The target is the cell division protein FtsQ/DivIB C-terminal domain-containing protein from Eubacteriales, possibly a single domain of it.

Target sequence: MDIYITGINSADIIVYEKSVVGCVKYMSSYMYFDKDGIVVESSNNFLEGIPLIDGLDFGRVVLYEKLPISNENVFDQMLDITQVLVGNDITVDKITISSDNNITLYIGDIEVYLGDSKELNGKIGELRDMWEKIKGLSGILYLDNYNPLNENTTYTFKKR

Starting minibinder sequence: SMSYLEVEIRVPGEPEPRAVIDIFPSGRVVLRPRGGPPVVLRLSREQVRELIEALRELAEEIRRRQ

Backbone model:
């Protein structure tokens, strides 16, 4: 629910409903952040339903400040991934981002190889569309060959 | 997951808000002024409810004056 207040001479007041979108492990704790990358909670407990992000290179974490990622482009890509997942109503346990910018999602016993972050909406759309077929299985779904120009692309699920 | 309210205080023509206030169901309220350190407040459940209602009432008053 957004509330937009205007009419005080010098300022607008805008209200958003927000939530935690991901976390990183920092020392002995999980540091939870929102869609703008602000760290809003720390806990020794991993909260179910919130993805753990592995593979970010970041400095000293300060509560209520932006997570200090060395590579801002990588962090922006990660935030984009969390938003696309939320938009498709997909909950993942962990997201890894390799040094080569290869992205893997972990959902139960399923790994989803996205490759790079290109065509993220298309790749996550394919995951959403096939989820009922693969949920509860164990294996690897390869979406790194997604091509928006080829409607006939087939996607491999390698059972384990 | 953990949901909360965020209030932005903006001046027209400025790309960044002058301040951001995060209001958590626990009663934790975090004021993040532009250019300054965050300030953490602990409000009672009643004070949080009063703050939210005050913001809603202000929004309605401004609309009525249009």
């Amino acid at each position: 629910m957004d509330i937009y207040i205007t009419g005080i001479n010098s300022a607008d007041i805008i209200v958003y409903e927000k939530s935690v979108v991901g976390c990183v492990k920092y020392m002995s704790s999980y540091m939870y952040f929102d869609k703008d990358g602000i760290v809003v909670e720390s806990s020794n407990n991993f909260l179910e339903g919130i993805p753990l992000i592995d593979g970010l290179d970041f400095g000293r974490v300060v509560l209520y400040e932006k997570l200090p990622i060395s590579n801002e482009n990588v962090f922006d890509q990660m935030l984009d991934i969390t938003q696309v997942l939320v938009g498709n109503d997909i909950t993942v346990d962990k997201i890894t981002i390799s040094s080569d910018n290869n992205i893997t999602l972990y959902i139960g016993d399923i790994e989803v190889y996205l490759g790079d972050s290109k065509e993220l909406n298309g790749k996550i759309g394919e995951l959403r569309d096939m989820w009922e077929k693969i949920k509860g299985l164990s294996g690897i779904l390869y979406l790194d060959n997604y091509n928006p120009l080829n409607e006939n692309t087939t996607y491999t699920f390698k059972k384990r | 997951s953990m949901s909360y309210l965020e209030v932005e205080i903006r001046v027209p023509g400025e790309p960044e808000p002058r301040a951001v206030i995060d209001i958590f169901p626990s009663g934790r309220v975090v004021l993040r002024p532009r250019g300054g350190p965050p300030v953490v407040l602990r409000l009672s459940r009643e004070q949080v409810r009063e703050l939210i209602e005050a913001l809603r009432e202000l929004a309605e008053e401004i609309r009525r004056r249009q």

All structures and outcomes here were computed, and none has been confirmed by experiment.

The first candidate, E6W, scored below the starting design, which remained the parent, the best design so far. Glu6, on the binder's first strand, had paired its backbone with target Tyr16 and formed a salt bridge with target Lys18, although it also lay near the target's acidic Asp34 and Asp36. Tryptophan removed the charge and added bulk, and the model could no longer place the binder reliably.

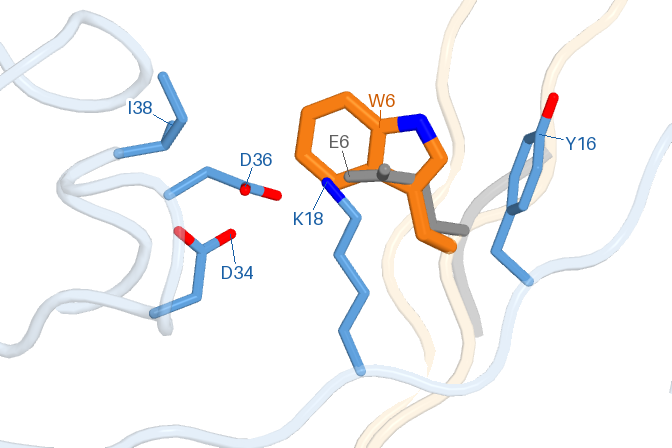
E6W is shown near target Tyr16, Lys18, Asp34 and Asp36, with the old side chain gray, the new one orange and target residues blue. In every panel, a dashed line is a polar contact in that particular model; the text goes by what most predictions agree on, which may be fewer bonds.

With E6L + E8R + L55M, predicted binding was reduced and the binding mode became uncertain. Leucine could not keep the salt bridge to target Lys18, and arginine reversed the charge of binder Glu8, which had hydrogen-bonded to target Tyr16 and rested against it. Leu55, on the binder's helix, had only grazed target Ile5.

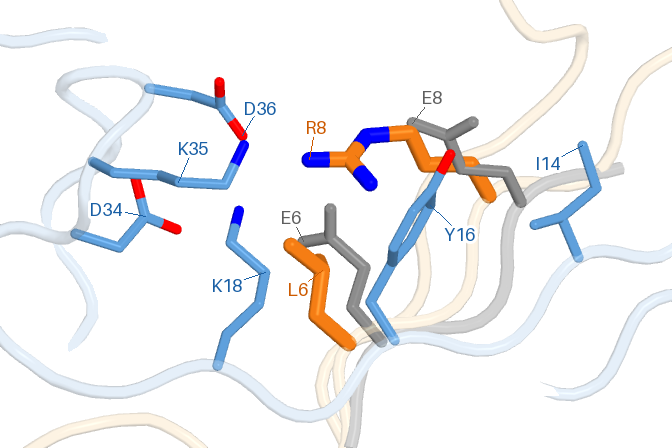
E6L and E8R are overlaid on the parent's pose near target Ile14, Tyr16 and Lys18.

S3Y + F24M was predicted to be damaging. Binder Ser3 had lightly touched target Lys18 and Ser19, while Phe24, on the binder's second strand, had leaned on target Val40. No dependable complex emerged, perhaps because tyrosine was too large or because flexible methionine replaced a flat ring poorly.

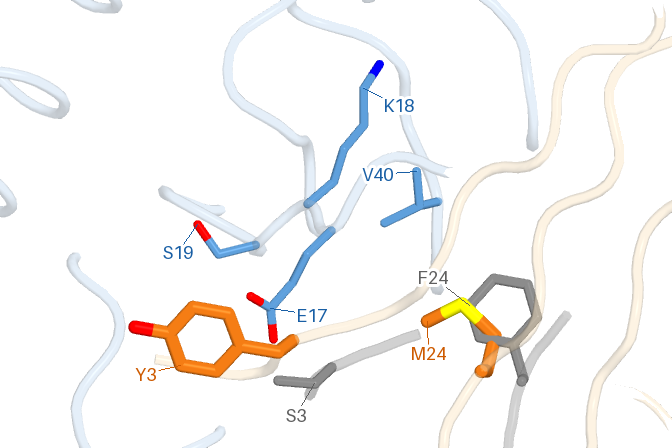
S3Y and F24M are shown with target Glu17, Lys18, Ser19 and Val40.

Computed binding went down with L5N + E6Q, and the binder's position was unresolved. Its Leu5 had lain against target Glu17, and asparagine is both more polar and less suited to a strand. Glutamine kept the shape of binder Glu6 but lacked the charge that attracted target Lys18. Either loss could have mattered.

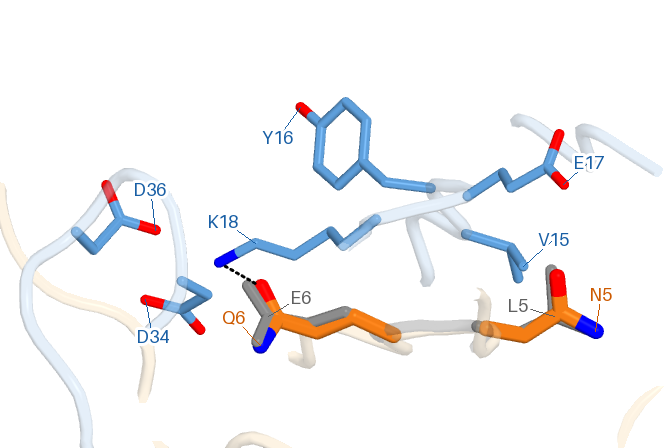
L5N and E6Q are shown near target Val15, Tyr16, Glu17 and Lys18.

M2F + E6R + P12A also scored below the parent, with no trustworthy placement. Binder Met2 had paired its backbone with target Val20 and nestled against Val20 and Glu41, whereas the binder's loop residue Pro12 had hardly reached the target. Arginine at position 6 might have suited target Asp34 and Asp36, but it also set a positive charge beside Lys18.

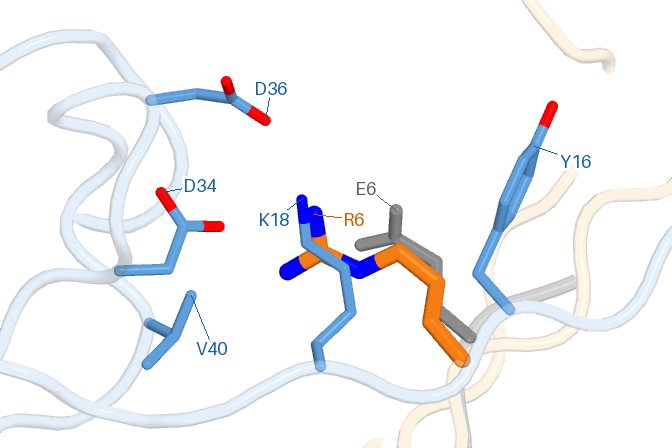
E6R is shown with target Lys18, Asp34 and Asp36.

R28L + R42Q was expected to enhance affinity greatly, and this candidate became the parent. Arg28, on the binder's third strand, had formed a salt bridge with target Glu41 and hydrogen bonds to Tyr64 and the Val40 backbone. Leucine instead settled against target Asn45 and Leu47. Binder position 42 made no lasting contact before or after.

The interface shifted elsewhere too. Binder Met2 moved its side chain from target Val20 and Glu41 to Leu47 and Ile50, binder Ser1 reached target Val21, and binder Tyr4 lost a hydrogen bond to target Asp34. Better burial of nonpolar surface may explain the gain, although neither substitution was tested alone.

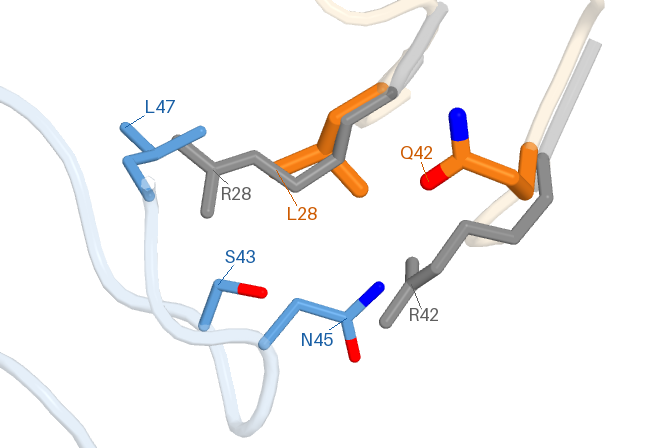
R28L and R42Q are shown near target Ser43, Asn45 and Leu47, with the old binder overlaid on the new pose.

Against this new parent, S3R + E8Y + F24V sharply reduced predicted binding. Binder Phe24 had by then come to rest on target Glu41 and Leu47, which valine was probably too short to cover. Larger side chains also replaced binder Glu8, against target Tyr16, and the lightly engaged binder Ser3. The model found no convincing arrangement.

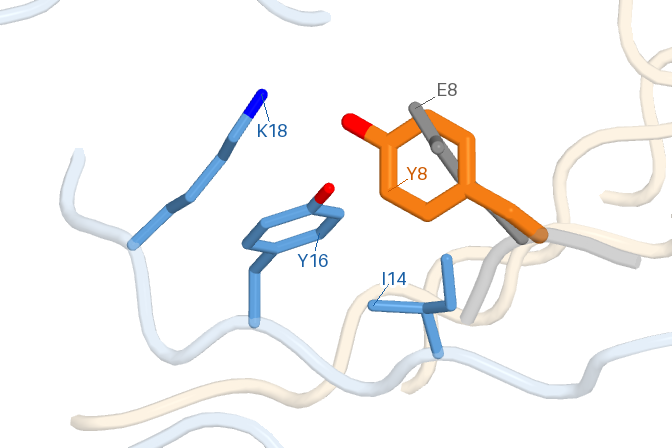
E8Y is overlaid on the parent's pose beside target Ile14, Tyr16 and Lys18.

Y4F + V20I scored far below the parent and left the complex poorly defined. Binder Tyr4 had paired its backbone with target Lys18 and laid its ring against Lys18, Ser19, Val20 and Val40, while binder Val20 had just brushed target Tyr64. Losing a hydroxyl and gaining a methyl group were small changes for so large an effect.

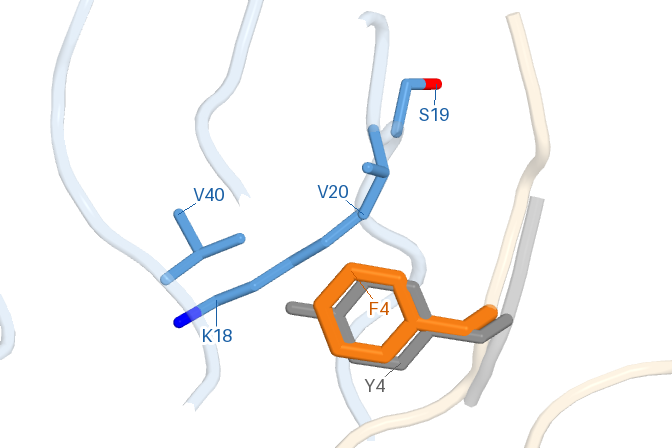
Y4F is shown with target Lys18, Ser19, Val20 and Val40.

Y4F alone was predicted to be severely damaging as well, again without a reliable placement. Removing the hydroxyl was therefore enough to unsettle this parent. The contacts did not explain why, since the binder's Tyr4 had already lost its hydrogen bond to target Asp34.

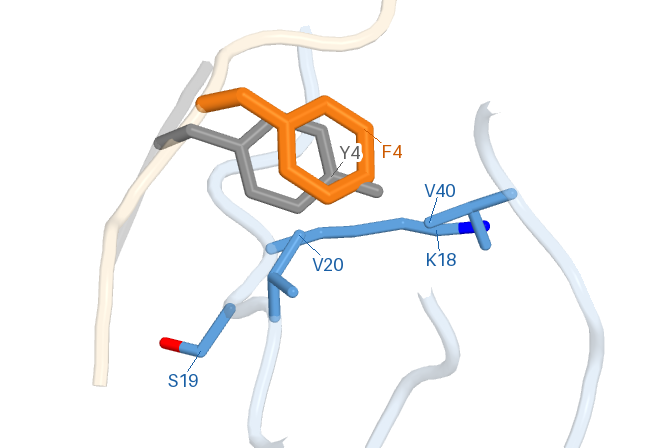
Y4F is shown among target Lys18, Ser19, Val20 and Val40.

Computed binding fell steeply with Y4Q + R32Y + V40Y, and no clear binding mode remained. Glutamine removed the ring at binder position 4. Arg32, on the binder's third strand, had formed a salt bridge with target Glu41, hydrogen-bonded to the Ser42 backbone and touched Leu63, a combination tyrosine could hardly reproduce. Binder Val40 had only skimmed target Asn45.

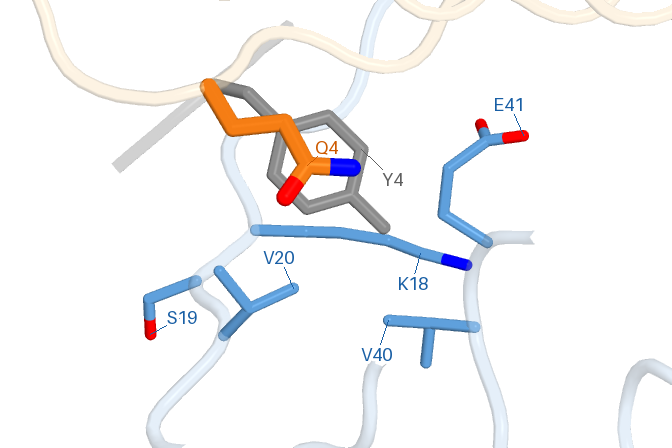
Y4Q is overlaid on the parent's pose near target Lys18, Val20, Val40 and Glu41.

V20I by itself was predicted to be tolerated, scoring about the same as the parent. The longer side chain on the binder's second strand turned a glancing touch with target Tyr64 into a fuller contact. That brought no clear benefit, and the parent was kept.

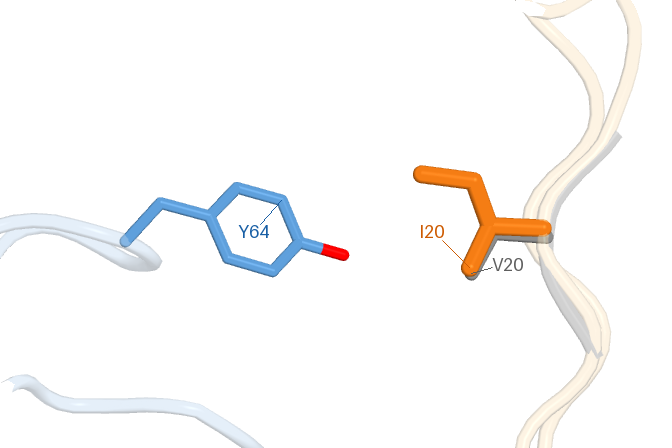
V20I is shown beside target Tyr64.

Y4F + V20I + Q47E improved predicted binding, and all three substitutions were carried forward. Binder Phe4 kept the tyrosine's backbone pairing and ring contacts, and binder Ile20 lay against target Tyr64. Position 47, on the binder's helix, had no persistent target contact as either residue.

Because Y4F + V20I had fared so badly on the same parent, Q47E made the difference in this combination. The contacts offered no explanation, though an effect on the binder's own fold or overall charge was possible. The hydroxyl at position 4 was evidently dispensable in this setting.

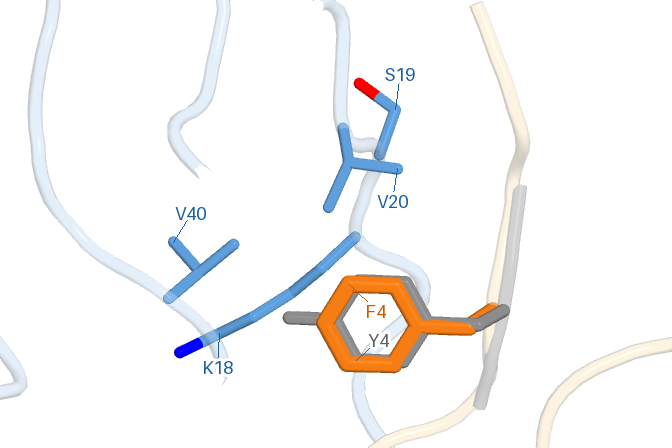
Y4F is shown against target Lys18, Ser19, Val20 and Val40.

M2V + S3Q + F4W was expected to reduce affinity greatly, and the binder could not be placed with confidence. Valine probably lacked the reach of binder Met2 toward target Leu47 and Ile50, and tryptophan may have crowded the site of binder Phe4 near target Val20 and Val40. Binder Ser3 had made only slight contact.

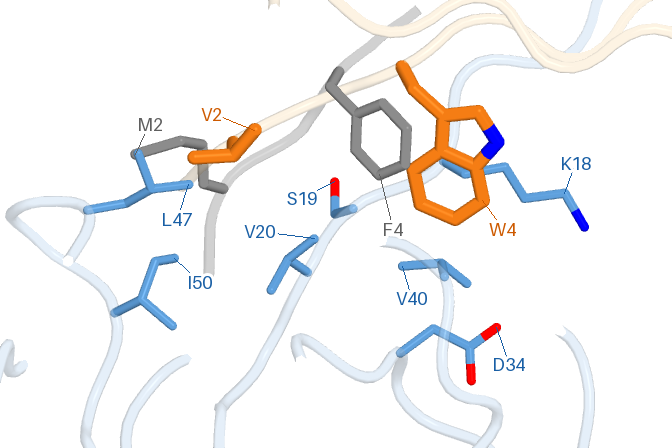
M2V and F4W are shown with target Lys18, Val20, Val40, Leu47 and Ile50.

With E8I, computed binding went down. Like binder Glu8 before it, isoleucine paired its backbone with target Ile14 and rested on Tyr16, so no lost contact accounted for the drop. The position may prefer a flexible, charged side chain to a branched, nonpolar one.

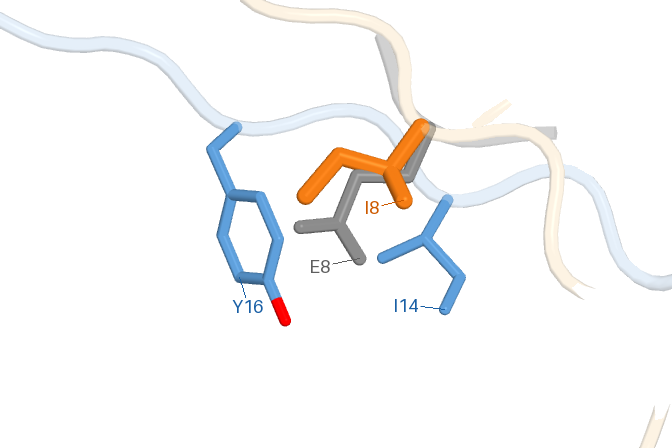
E8I is shown beside target Ile14 and Tyr16.

L55F was predicted to be advantageous and was kept in the next parent. Leu55, on the binder's helix, had only grazed target Ile3, whereas phenylalanine also reached Ile13 and Val15. These contacts were all light, but the larger ring plausibly covered this nonpolar patch better.

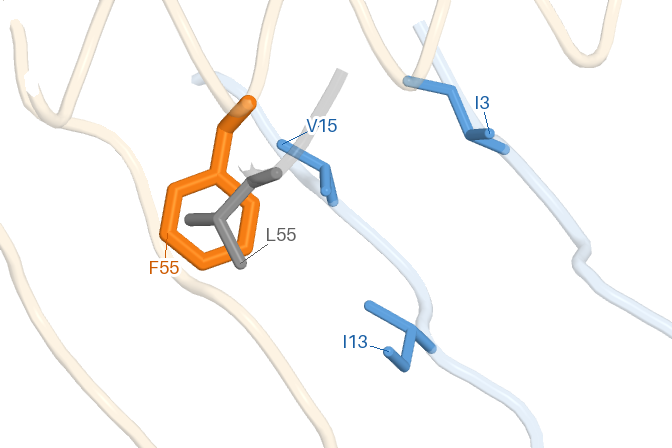
L55F is shown with target Ile3, Ile13 and Val15.

F4M + R10L + I62L scored far below that parent, leaving the complex unresolved. Methionine gave up the ring that binder Phe4 had pressed against target Lys18, Ser19, Val20 and Val40. Binder Arg10 had paired its backbone with target Asp12, and Ile62 on the binder's helix had rested on target Ile5. The separate effects could not be distinguished.

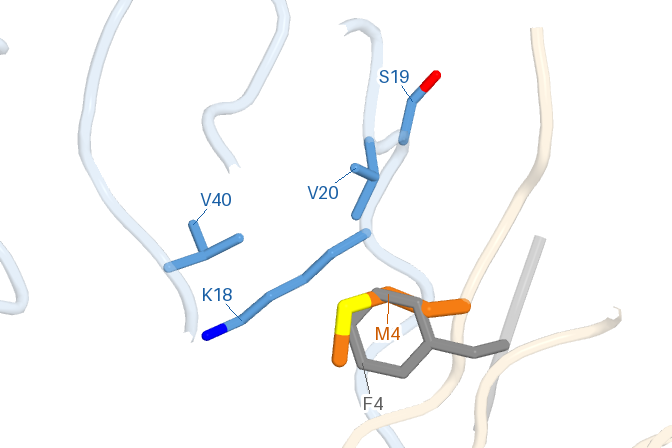
F4M is shown near target Lys18, Ser19, Val20 and Val40.

Predicted binding was greatly reduced by F4L + L58M + A59D, with no settled placement. Leucine kept binder position 4 nonpolar but lost its flat face, and methionine altered binder Leu58, which had lain on target Ile5. Binder Ala59 had no stable target contact, although aspartate tends to weaken a helix.

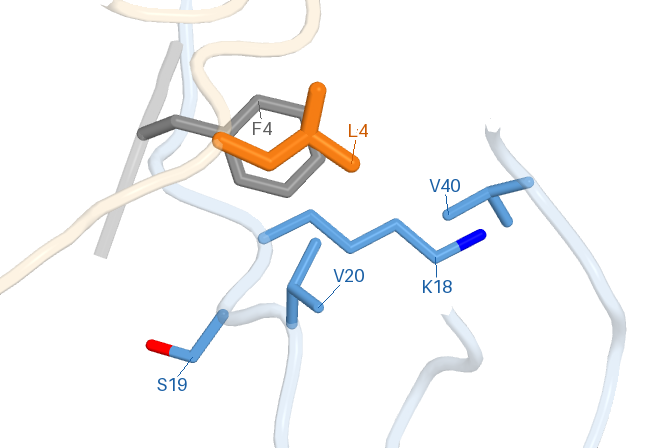
F4L is shown near target Lys18, Ser19, Val20 and Val40.

E6A + E8K + L28M was predicted to be highly damaging, and the binding mode was again uncertain. Alanine removed the salt bridge from binder Glu6 to target Lys18, lysine reversed the charge of binder Glu8 beside target Tyr16, and methionine replaced binder Leu28 against target Asn45. The more positive strand may have been a poor match for Lys18.

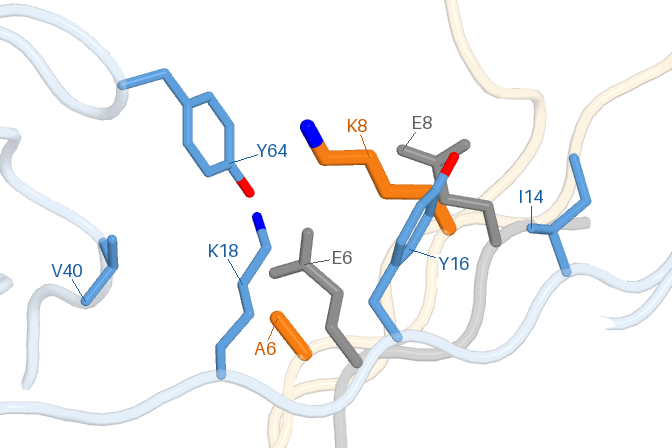
E6A and E8K are overlaid on the parent's pose near target Ile14, Tyr16 and Lys18.

V30E + A59L sent computed binding far down and produced no credible complex. Val30, on the binder's third strand, had sat against target Glu41, so glutamate there probably brought like charges together. Binder Ala59 had not been holding the target, but harm from the bulkier leucine could not be excluded.

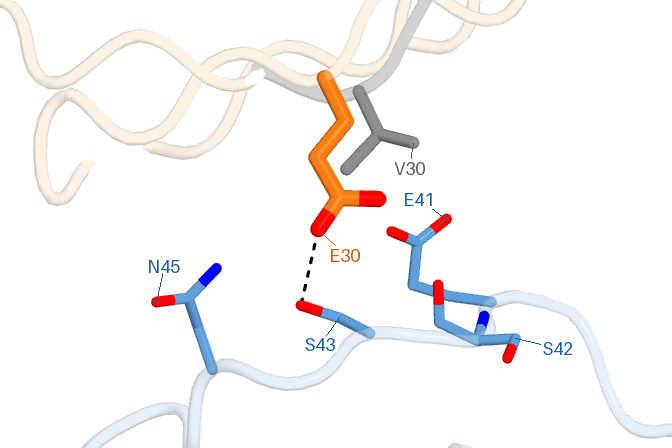
V30E is shown with target Glu41, Ser42, Ser43 and Asn45.

The best design overall was the L55F candidate, carrying Y4F + V20I + R28L + R42Q + Q47E + L55F. It scored far above the starting design, and its interface was predicted with confidence.

Final sequence: SMSFLEVEIRVPGEPEPRAIIDIFPSGLVVLRPRGGPPVVLQLSREEVRELIEAFRELAEEIRRRQ

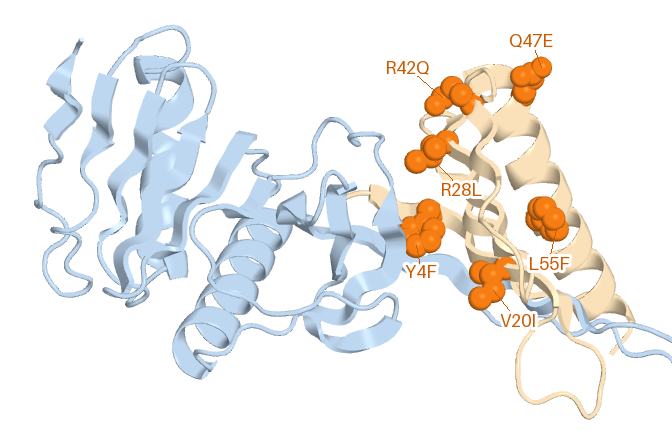
The whole final complex is shown with the target pale blue, the binder pale orange and the side chains that differ from the start as orange spheres.

The predictions favored a binder whose first strand paired through positions 2, 4, 6, 8 and 10 with target Val20, Lys18, Tyr16, Ile14 and Asp12. Along it, they favored a long nonpolar side chain at 2 for target Leu47 and Ile50, a tyrosine or phenylalanine ring at 4 depending on the other substitutions, and glutamates at 6 and 8, facing target Lys18 and Tyr16.

On the binder's other strands, the favored design placed nonpolar Ile20 on target Tyr64, Phe24 on Leu47 and Leu28 on Asn45, with uncharged Val30 and positive Arg32 meeting target Glu41. Its helix offered Phe55, Leu58 and Ile62 to the nonpolar surface of target Ile3, Ile5, Ile13 and Val15, and Arg56 to target Glu17. Away from the interface, Gln42 and Glu47 came with the predicted gains.

The predictions argued against replacing either glutamate on the first strand, putting tryptophan or a nonaromatic residue at binder position 4, shrinking binder Phe24, or adding acid at binder position 30. Many of these warnings came from combined substitutions, so they were less certain for any single position.